# An antibody Fv against an ArnR1-like winged helix-turn-helix domain

The starting design is an antibody Fv whose heavy chain (HC) and light chain (LC) both rest on an ArnR1-like winged helix-turn-helix domain-containing protein from Nitrososphaera. All structures and effects on binding described here are computed, not measured.

Target: MQKMTAGRRKSKRNKLEIYATILEVIRLGTDRITRISYGVGVPLDRLNVMASDLCSFGLARKMADDEGTRYSITPRGSEFLDTYWKMKGFLEIMGDGEY

Starting design: VH: QVQLQESGPGLVKPSQTLSLTCTVSGYSITDGYDWNWIRQHPGKGLEWIGYIDSDGSTDYNPSLKSRVTISRDTSKNQFSLKLSSVTAADTAVYYCAREDREKSYWGQGTLVTVSS VL: DVVMTQSPLSLPVTLGQPASISCRSSQSLSLRFGNNYLEWFQQRPGQSPRLLIYGASNRASGVPDRFSGSGSGTDFTLKISRVEAEDVGVYYCYQGFFYSPTFGQGTKLEIK

Modelled complex:
């Protein structure tokens, strides 16, 4: 009888991880929605919804001019992203590994 | 299949505006992707000029930005390049291209010569 | 802007021998968790560029398995295990993800 594993599989990204990845891409200078969608690996229609969410959360800002729309990360978004990566590092040590 | 085809004058006089159009078939330019202009000087490498995305947003090479406009006509499924105040340094083969994560589609390229 | 630097710029190779082309970027082309935003293009004489490798190491559709890509961060390599006559052309590394898209200078592969 095979031993049952209590841990979670990590093959799928949760919504929080996708939000954090969007913010990281924007902070690194990729600020057009189609490039963000490409880099994050999320379909454009879903990415549009999630980018809108981030703006409503105050973590990103949508800016428009004659050339079109750009996204930027807010100070609170940067704080969120830094906190997320720190916490993720702790969770990966504890959640998927041996004690 | 997705196809891209450049069209426009092959000869442009200095100080005039270079104007090219890319006609796209097999995919709507409003449905996704970035629609790029790229050029290649004779015997030299590739230089990205700019793109217009499926939402109509644009980005331009900073070295060319003051002289470049990319626009589209969605009813004809076309996007266009205007490069103002041209000089002999703008002589190049001009390509339109769509870049995917796993594929790319390029036009045949069209030579534009800037000469008196 | 990300500067892409290729080496060598001219690469004469004997048919059937391996070839290797290096690309270095002025900043990392990797996201955390291993994504690499580096592509290789081939331009045969008189033709438009054609995608060979995406994600630093994945062959595009229809690309022979003698082409392979590797690398991460700022250092990337394209290898051809055995050069064939049809491989003559110019090879470009390219990044289209960070800031403005940029190409390497190109490496001209010739049969000697």
């Amino acid at each position: 009888m095979q031993k049952m594993t209590a841990g979670r599989r990590k093959s799928k990204r949760n919504k929080l991880e996708i939000y954090a990845t969007i913010l990281e891409v924007i902070r690194l200078g990729t600020d057009r929605i189609t490039r963000i969608s490409y880099g994050v690996g999320v379909p454009l229609d879903r990415l549009n919804v999630m980018a809108s969410d981030l703006c409503s959360f105050g973590l990103a800002r949508k800016m428009a001019d004659d050339e079109g729309t750009r996204y930027s990360i807010t100070p609170r978004g940067s704080e969120f992203l830094d906190t997320y990566w720190k916490m993720k590092g702790f969770l990966e040590i504890m959640g998927d590994g041996e004690y | 299949q997705v196809q891209l085809q450049e069209s426009g004058p092959g000869l442009v006089k200095p100080s005039q505006t270079l104007s090219l159009t890319c006609t796209v078939s097999g995919y709507s330019i409003t449905d996704g992707y970035d629609w790029n202009w790229i050029r290649q000087h004779p015997g030299k490498g590739l230089e990205w000029i700019g793109y217009i995305d499926s939402d109509g947003s644009t980005d331009y090479n900073p070295s060319l930005k003051s002289r470049v406009t990319i626009s589209r006509d969605t009813s004809k499924n076309q996007f266009s390049l205007k490069l103002s105040s041209v000089t002999a340094a703008d002589t190049a083969v001009y390509y339109c291209a769509r870049e995917d994560r796993e594929k790319s589609y390029w036009g045949q390229g069209t030579l534009v010569t800037v000469s008196s | 802007d990300v500067v892409m630097t290729q080496s060598p710029l001219s690469l004469p190779v004997t048919l059937g021998q391996p070839a290797s082309i290096s690309c270095r970027s002025s900043q990392s082309l990797s996201l955390r968790f291993g994504n690499n935003y580096l592509e290789w293009f081939q331009q045969r004489p008189g033709q438009s560029p054609r995608l060979l490798i995406y994600g630093a190491s994945n062959r595009a559709s229809g690309v022979p398995d003698r082409f392979s890509g590797s690398g991460s961060g700022t250092d990337f390599t394209l290898k051809i295990s055995r050069v064939e006559a049809e491989d003559v052309g110019v090879y470009y590394c390219y990044q289209g993800f960070f800031y403005s898209p940029t190409f390497g200078q190109g490496t001209k592969l010739e049969i000697k």

Numbering is sequential along each chain, and residues without an HC or LC label belong to the target. The HC side of the interface is largely polar: HC Asp34 and HC Glu99 form salt bridges with Arg35, and HC Asp59 pairs with Arg32 and Arg70. On the other side, LC CDR3 lies over Val25, Leu28, Thr30 and Tyr38, while LC CDR1 reaches Glu24, Gly39 and Trp85.

## The CDR3 loops and the HC CDR2 backbone

Round 1 places HC D100I + LC F97Y in the starting design, which shifts predicted binding sharply for the worse. HC Asp100 only grazes Tyr38, whereas LC Phe97 sits against Val25, Thr30, Tyr38 and Gly39. The variant has no reliable pose. An added hydroxyl may fit poorly in that enclosed site, but either change could be responsible.

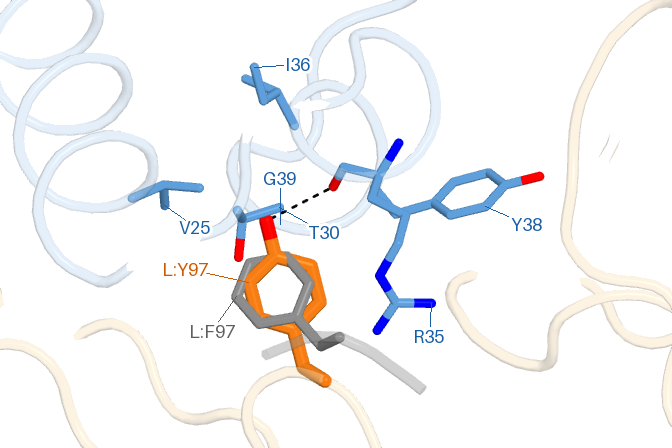
LC F97Y beside target Val25, Thr30, Tyr38 and Gly39, with the old side chain gray, the new one orange and target residues blue. The close-ups each come from a single predicted structure, whose polar contacts are dashed; the text goes by what most predictions agree on, which may be fewer bonds.

In round 2, the predicted affinity conferred by HC T58I + LC F97L exceeds that of the starting design, and this variant becomes the current lead. HC Ile58 gives up the threonine's hydrogen bond to the Glu67 backbone but keeps its own main-chain bonds to Arg32 and Glu67. LC Leu97 retains the backbone bond to Thr30 and packs against Thr30 and Gly39, releasing Val25 and Tyr38. HC Asp53 gains a hydrogen bond to Thr34, while LC Tyr99 leaves Leu28 and Gly29. A smaller hydrophobe may let the Fv settle better, though neither change is tested alone.

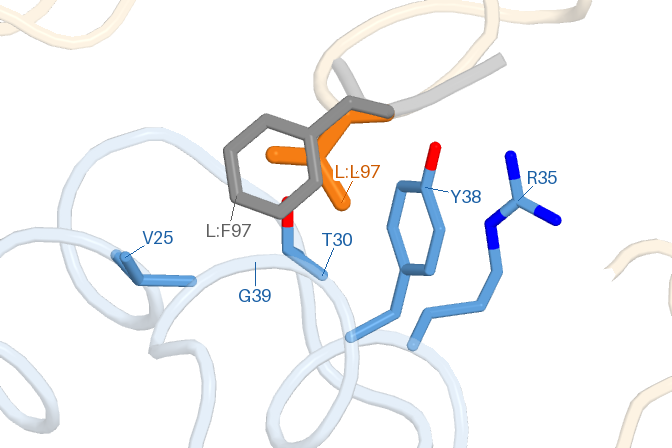
LC F97L with target Val25, Thr30, Tyr38 and Gly39.

Round 3 evaluates LC L97R, which badly hurts predicted binding. The leucine's fit against Thr30 and Gly39 gives way to no dependable pose. A long, positive side chain is probably ill suited to a partly nonpolar site beside Arg35.

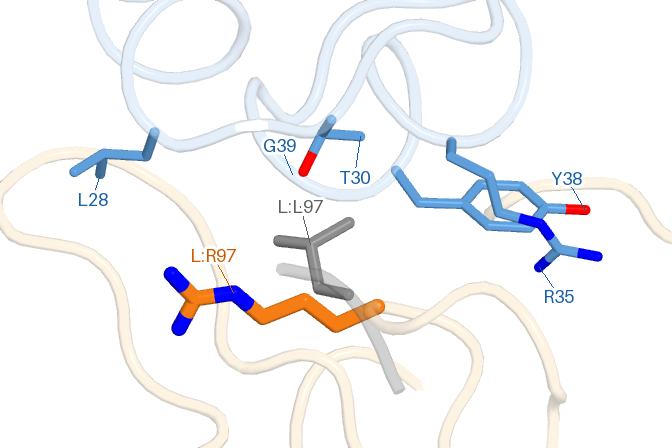
LC L97R with target Leu28, Thr30, Arg35, Tyr38 and Gly39.

## The light chain along Tyr38, Leu28 and Trp85

Round 4 brings LC Y37V, and expected affinity is roughly maintained. The tyrosine in CDR1 packs on Gly39 and hydrogen-bonds to its backbone. Valine makes no lasting contact, although LC Phe33 picks up Glu17. The tyrosine appears dispensable here, but the change is not kept.

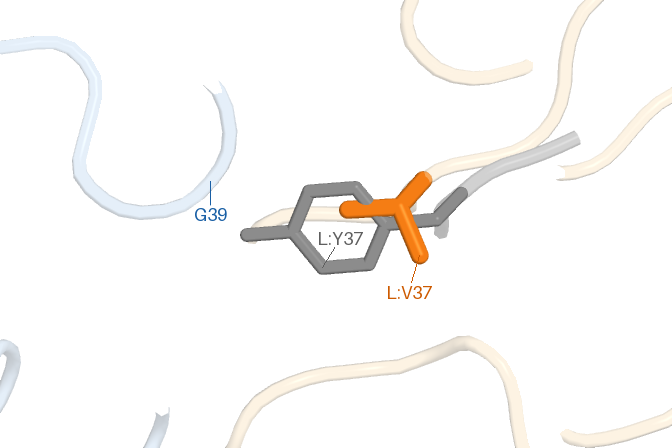
LC Y37V next to target Gly39.

In round 5, LC E39Y shifts computed binding unfavorably. The glutamate, at the end of CDR1, hydrogen-bonds to Tyr38, while its replacement finds no stable partner. New contacts elsewhere with Tyr38, Glu24 and Glu17 evidently do not compensate, and HC Asp53 loses its bond to Thr34. A carboxylate is a good acceptor for a phenolic hydroxyl, which may be what this position needs.

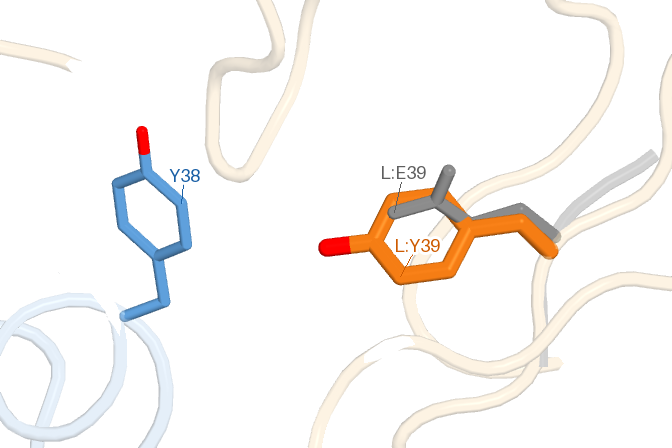
LC E39Y next to target Tyr38.

In round 6, the predicted affinity of LC L97V + LC F98S trails far behind the current lead. These CDR3 neighbors ordinarily cover Thr30, Gly39 and Leu28, and with both shortened no convincing pose emerges. Lost nonpolar surface is a plausible cause, though this round cannot divide the blame.

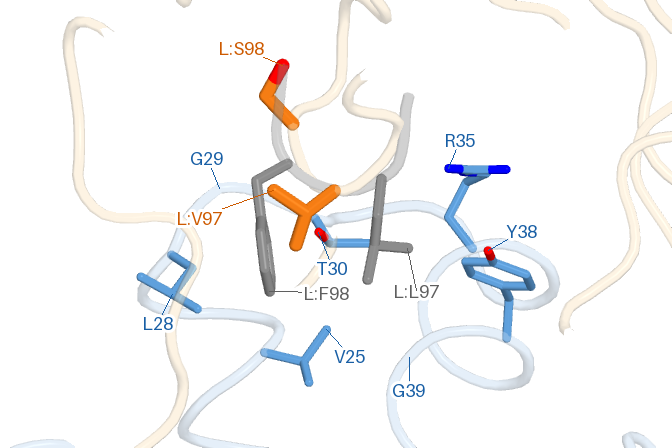
LC L97V + LC F98S with target Val25, Leu28, Thr30 and Gly39.

Round 7 tests HC R101S + LC F33N, which neither clearly helps nor hurts modelled binding. In HC CDR3, serine touches Tyr38 as the arginine does. LC Phe33 rests on Thr21, Glu24 and Trp85, whereas asparagine only brushes that area. LC Leu31 and LC Arg32 gain contact with Glu24, but the salt bridge from HC Lys65 to Glu67 disappears. Gains and losses may cancel, and neither change is kept.

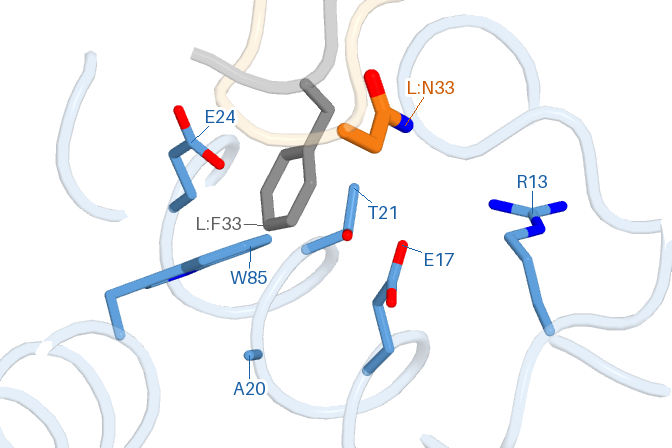
LC F33N with target Glu17, Thr21, Glu24 and Trp85.

Round 8 brings LC E39I + LC F98Y, and expected affinity worsens. LC Tyr98 still covers Leu28 as the phenylalanine does, but LC Ile39 cannot hydrogen-bond to Tyr38. LC Leu97 also slips off Thr30. The missing hydrogen bond echoes round 5 and is the likelier cause, although a cost from the new hydroxyl cannot be excluded.

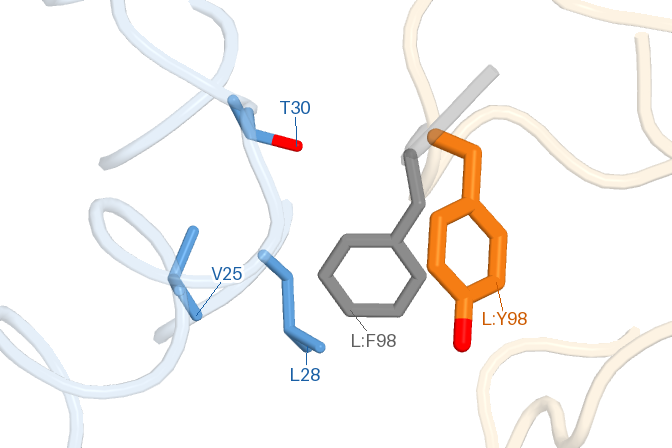
LC F98Y with target Val25, Leu28 and Thr30.

In round 9, LC F98S alone shifts predicted binding strongly for the worse. Without the ring against Leu28, no reliable pose is found, suggesting that this hydrophobic contact anchors the loop. The serine is enough to account for round 6, so the effect of valine at LC 97 remains unknown.

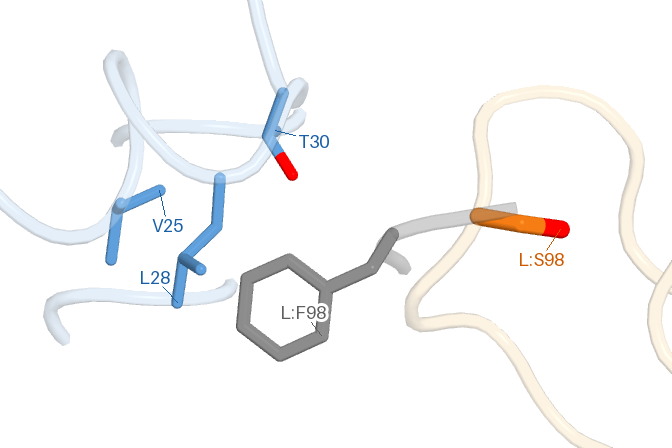
LC F98S laid onto the earlier design's pose, with target Val25, Leu28 and Thr30.

## HC CDR2 and LC CDR1 on the two flanks

In round 10, the computed affinity of HC S57Q + HC D100M falls far short of the current lead. Glutamine keeps the serine's contacts with Arg32, Gly68 and Thr69 and adds a hydrogen bond to Arg32. Methionine loses the aspartate's faint touch on Tyr38. These contacts do not explain so large a drop. Both rounds that make HC Asp100 hydrophobic fare badly, hinting that it supports the shape of CDR3, but neither isolates it.

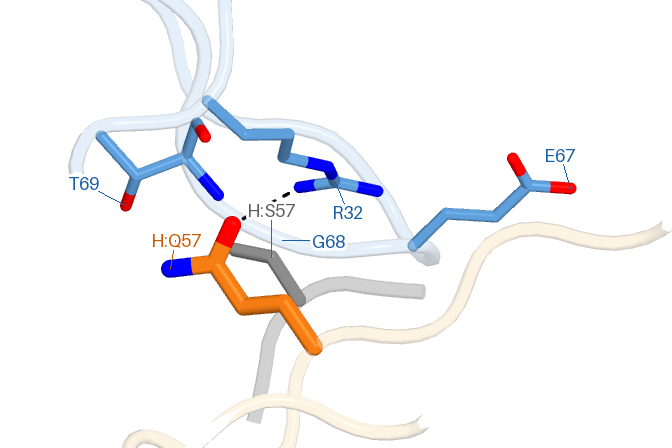
HC S57Q with target Arg32, Glu67, Gly68 and Thr69.

Round 11 evaluates LC R32L + LC F33N, which helps predicted binding and gives the new current lead. LC Arg32 forms a salt bridge with Glu24 but also lies near the positive Arg27. Leucine removes both interactions, packs on Glu24 and Trp85, and bonds to Glu24 through its backbone. LC Asn33 holds on to Trp85, LC Leu31 gains Glu24, and LC Leu97 gains Tyr38. Closer packing and relief of repulsion may outweigh the lost salt bridge, though the leucine is never tested without the asparagine.

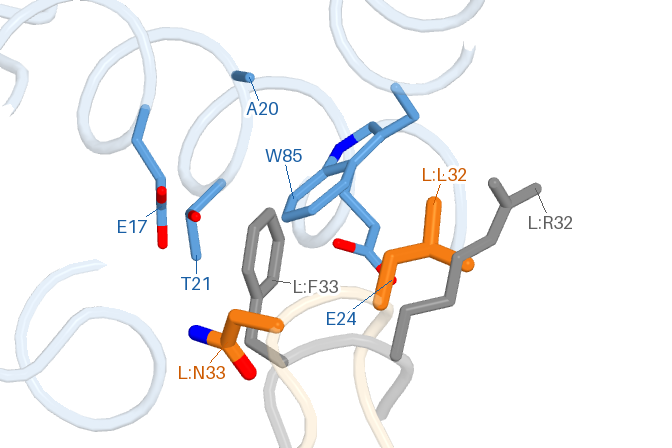
LC R32L + LC F33N with target Glu17, Thr21, Glu24 and Trp85.

## Around the helix bearing Arg35 and Tyr38

Round 12 brings HC Y51I + LC G96N, and expected affinity worsens greatly. HC Tyr51 in CDR2 lies against Arg32 and Arg35, which isoleucine scarcely reaches. LC Gly96 in CDR3 bonds to Arg35 through its backbone, and asparagine loses that bond. Both changes loosen the hold on Arg35, a likely reason for the decline, but their shares are unknown.

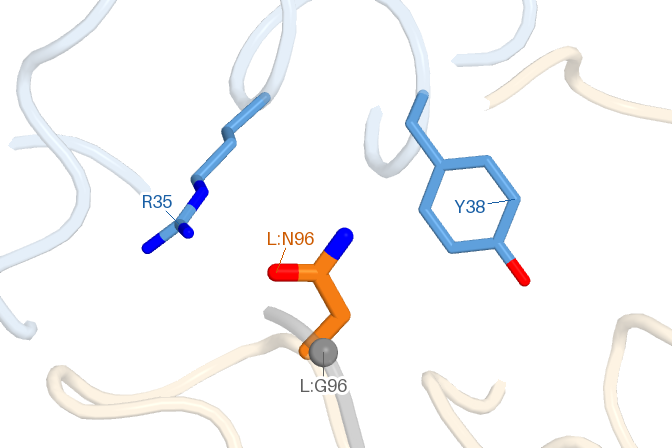
LC G96N with target Arg35 and Tyr38.

In round 13, HC S54Y + HC D59L leaves predicted binding about where it was. Where the serine in CDR2 hardly reaches, tyrosine packs on Thr34 and Leu44 and hydrogen-bonds to Asn48. Leucine meanwhile forfeits the aspartate's salt bridges to Arg32 and Arg70, along with a possible repulsion from Asp31. One change may pay for the other, and neither is carried forward.

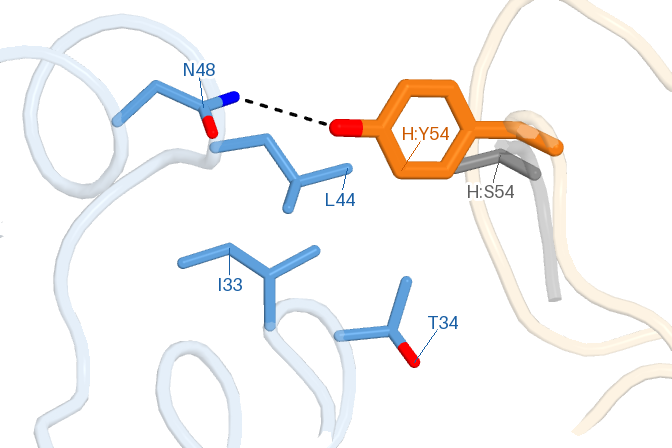
HC S54Y with target Thr34, Leu44 and Asn48.

In round 14, the modelled affinity of HC Y51K + LC L31F is far below that of the current lead. The original residues pack against Arg32 and Arg35, and against Glu24 and Val25, respectively; the variant has no trustworthy pose. Lysine would bring positive charge to the arginines, and phenylalanine may crowd the helix. As in round 12, the loss of the HC Tyr51 ring is a suspect without being isolated.

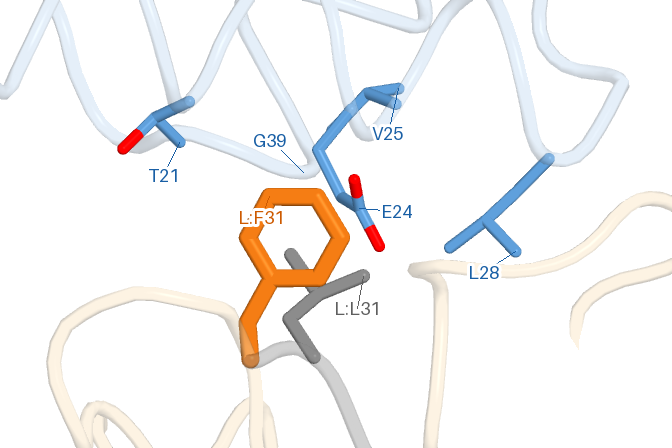
LC L31F with target Thr21, Glu24, Val25 and Leu28.

Round 15 evaluates LC Y37V in the current lead, where it greatly helps predicted binding and is kept. The tyrosine's hydrogen bond to Gly39 goes, but valine now packs on both Tyr38 and Gly39. HC Glu99 closes on Tyr38, LC Asn33 reaches Glu17, and LC Leu97 moves toward Val25 from Thr30, Tyr38 and Gly39. The same change is neutral in round 4, and the backgrounds differ only by LC R32L + LC F33N. The remodelled CDR1 probably lets the shorter side chain reach the target.

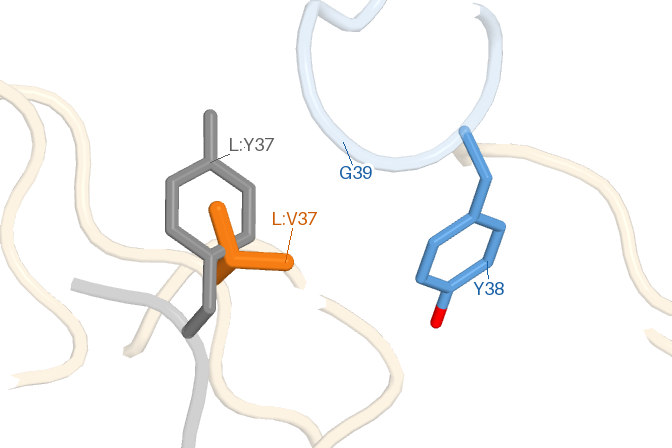
LC Y37V with target Tyr38 and Gly39.

## What the target asks of a binder

The best design overall carries HC T58I + LC R32L + LC F33N + LC Y37V + LC F97L. It is predicted to bind far better than the start, with a confidently modelled interface.

Final design: VH: QVQLQESGPGLVKPSQTLSLTCTVSGYSITDGYDWNWIRQHPGKGLEWIGYIDSDGSIDYNPSLKSRVTISRDTSKNQFSLKLSSVTAADTAVYYCAREDREKSYWGQGTLVTVSS VL: DVVMTQSPLSLPVTLGQPASISCRSSQSLSLLNGNNVLEWFQQRPGQSPRLLIYGASNRASGVPDRFSGSGSGTDFTLKISRVEAEDVGVYYCYQGLFYSPTFGQGTKLEIK

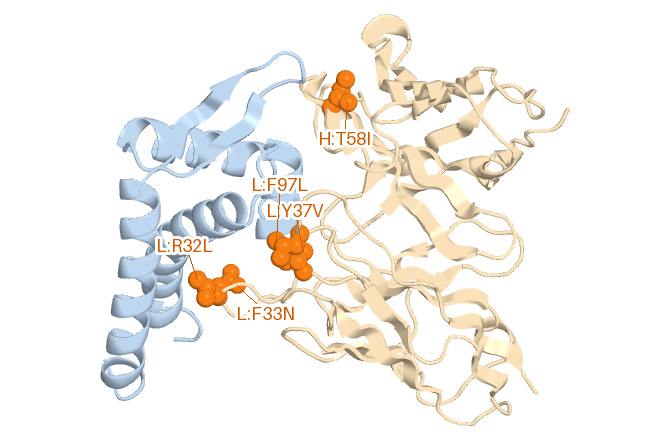
The whole final complex, with the target pale blue, the binder pale orange and the side chains that differ from the start as orange spheres.

The predictions favor a polar surface facing the target's arginines. HC Asp34 and HC Asp59 supply negative charge, HC Tyr51 lays a ring against Arg35, and LC Gly96 offers its backbone. Tyr38 is best met by an acceptor such as LC Glu39.

Along Glu24, Val25 and Leu28, they favor nonpolar packing, with leucines at LC 31, 32 and 97 and a phenylalanine at LC 98. A compact valine at LC 37 is favored once LC Leu32 and LC Asn33 are in place.

The clearest things to avoid are arginine at LC 97, serine at LC 98 and loss of the carboxylate at LC 39. Replacing HC Tyr51, HC Asp100 or LC Gly96 also looks risky, though that evidence comes only from paired changes.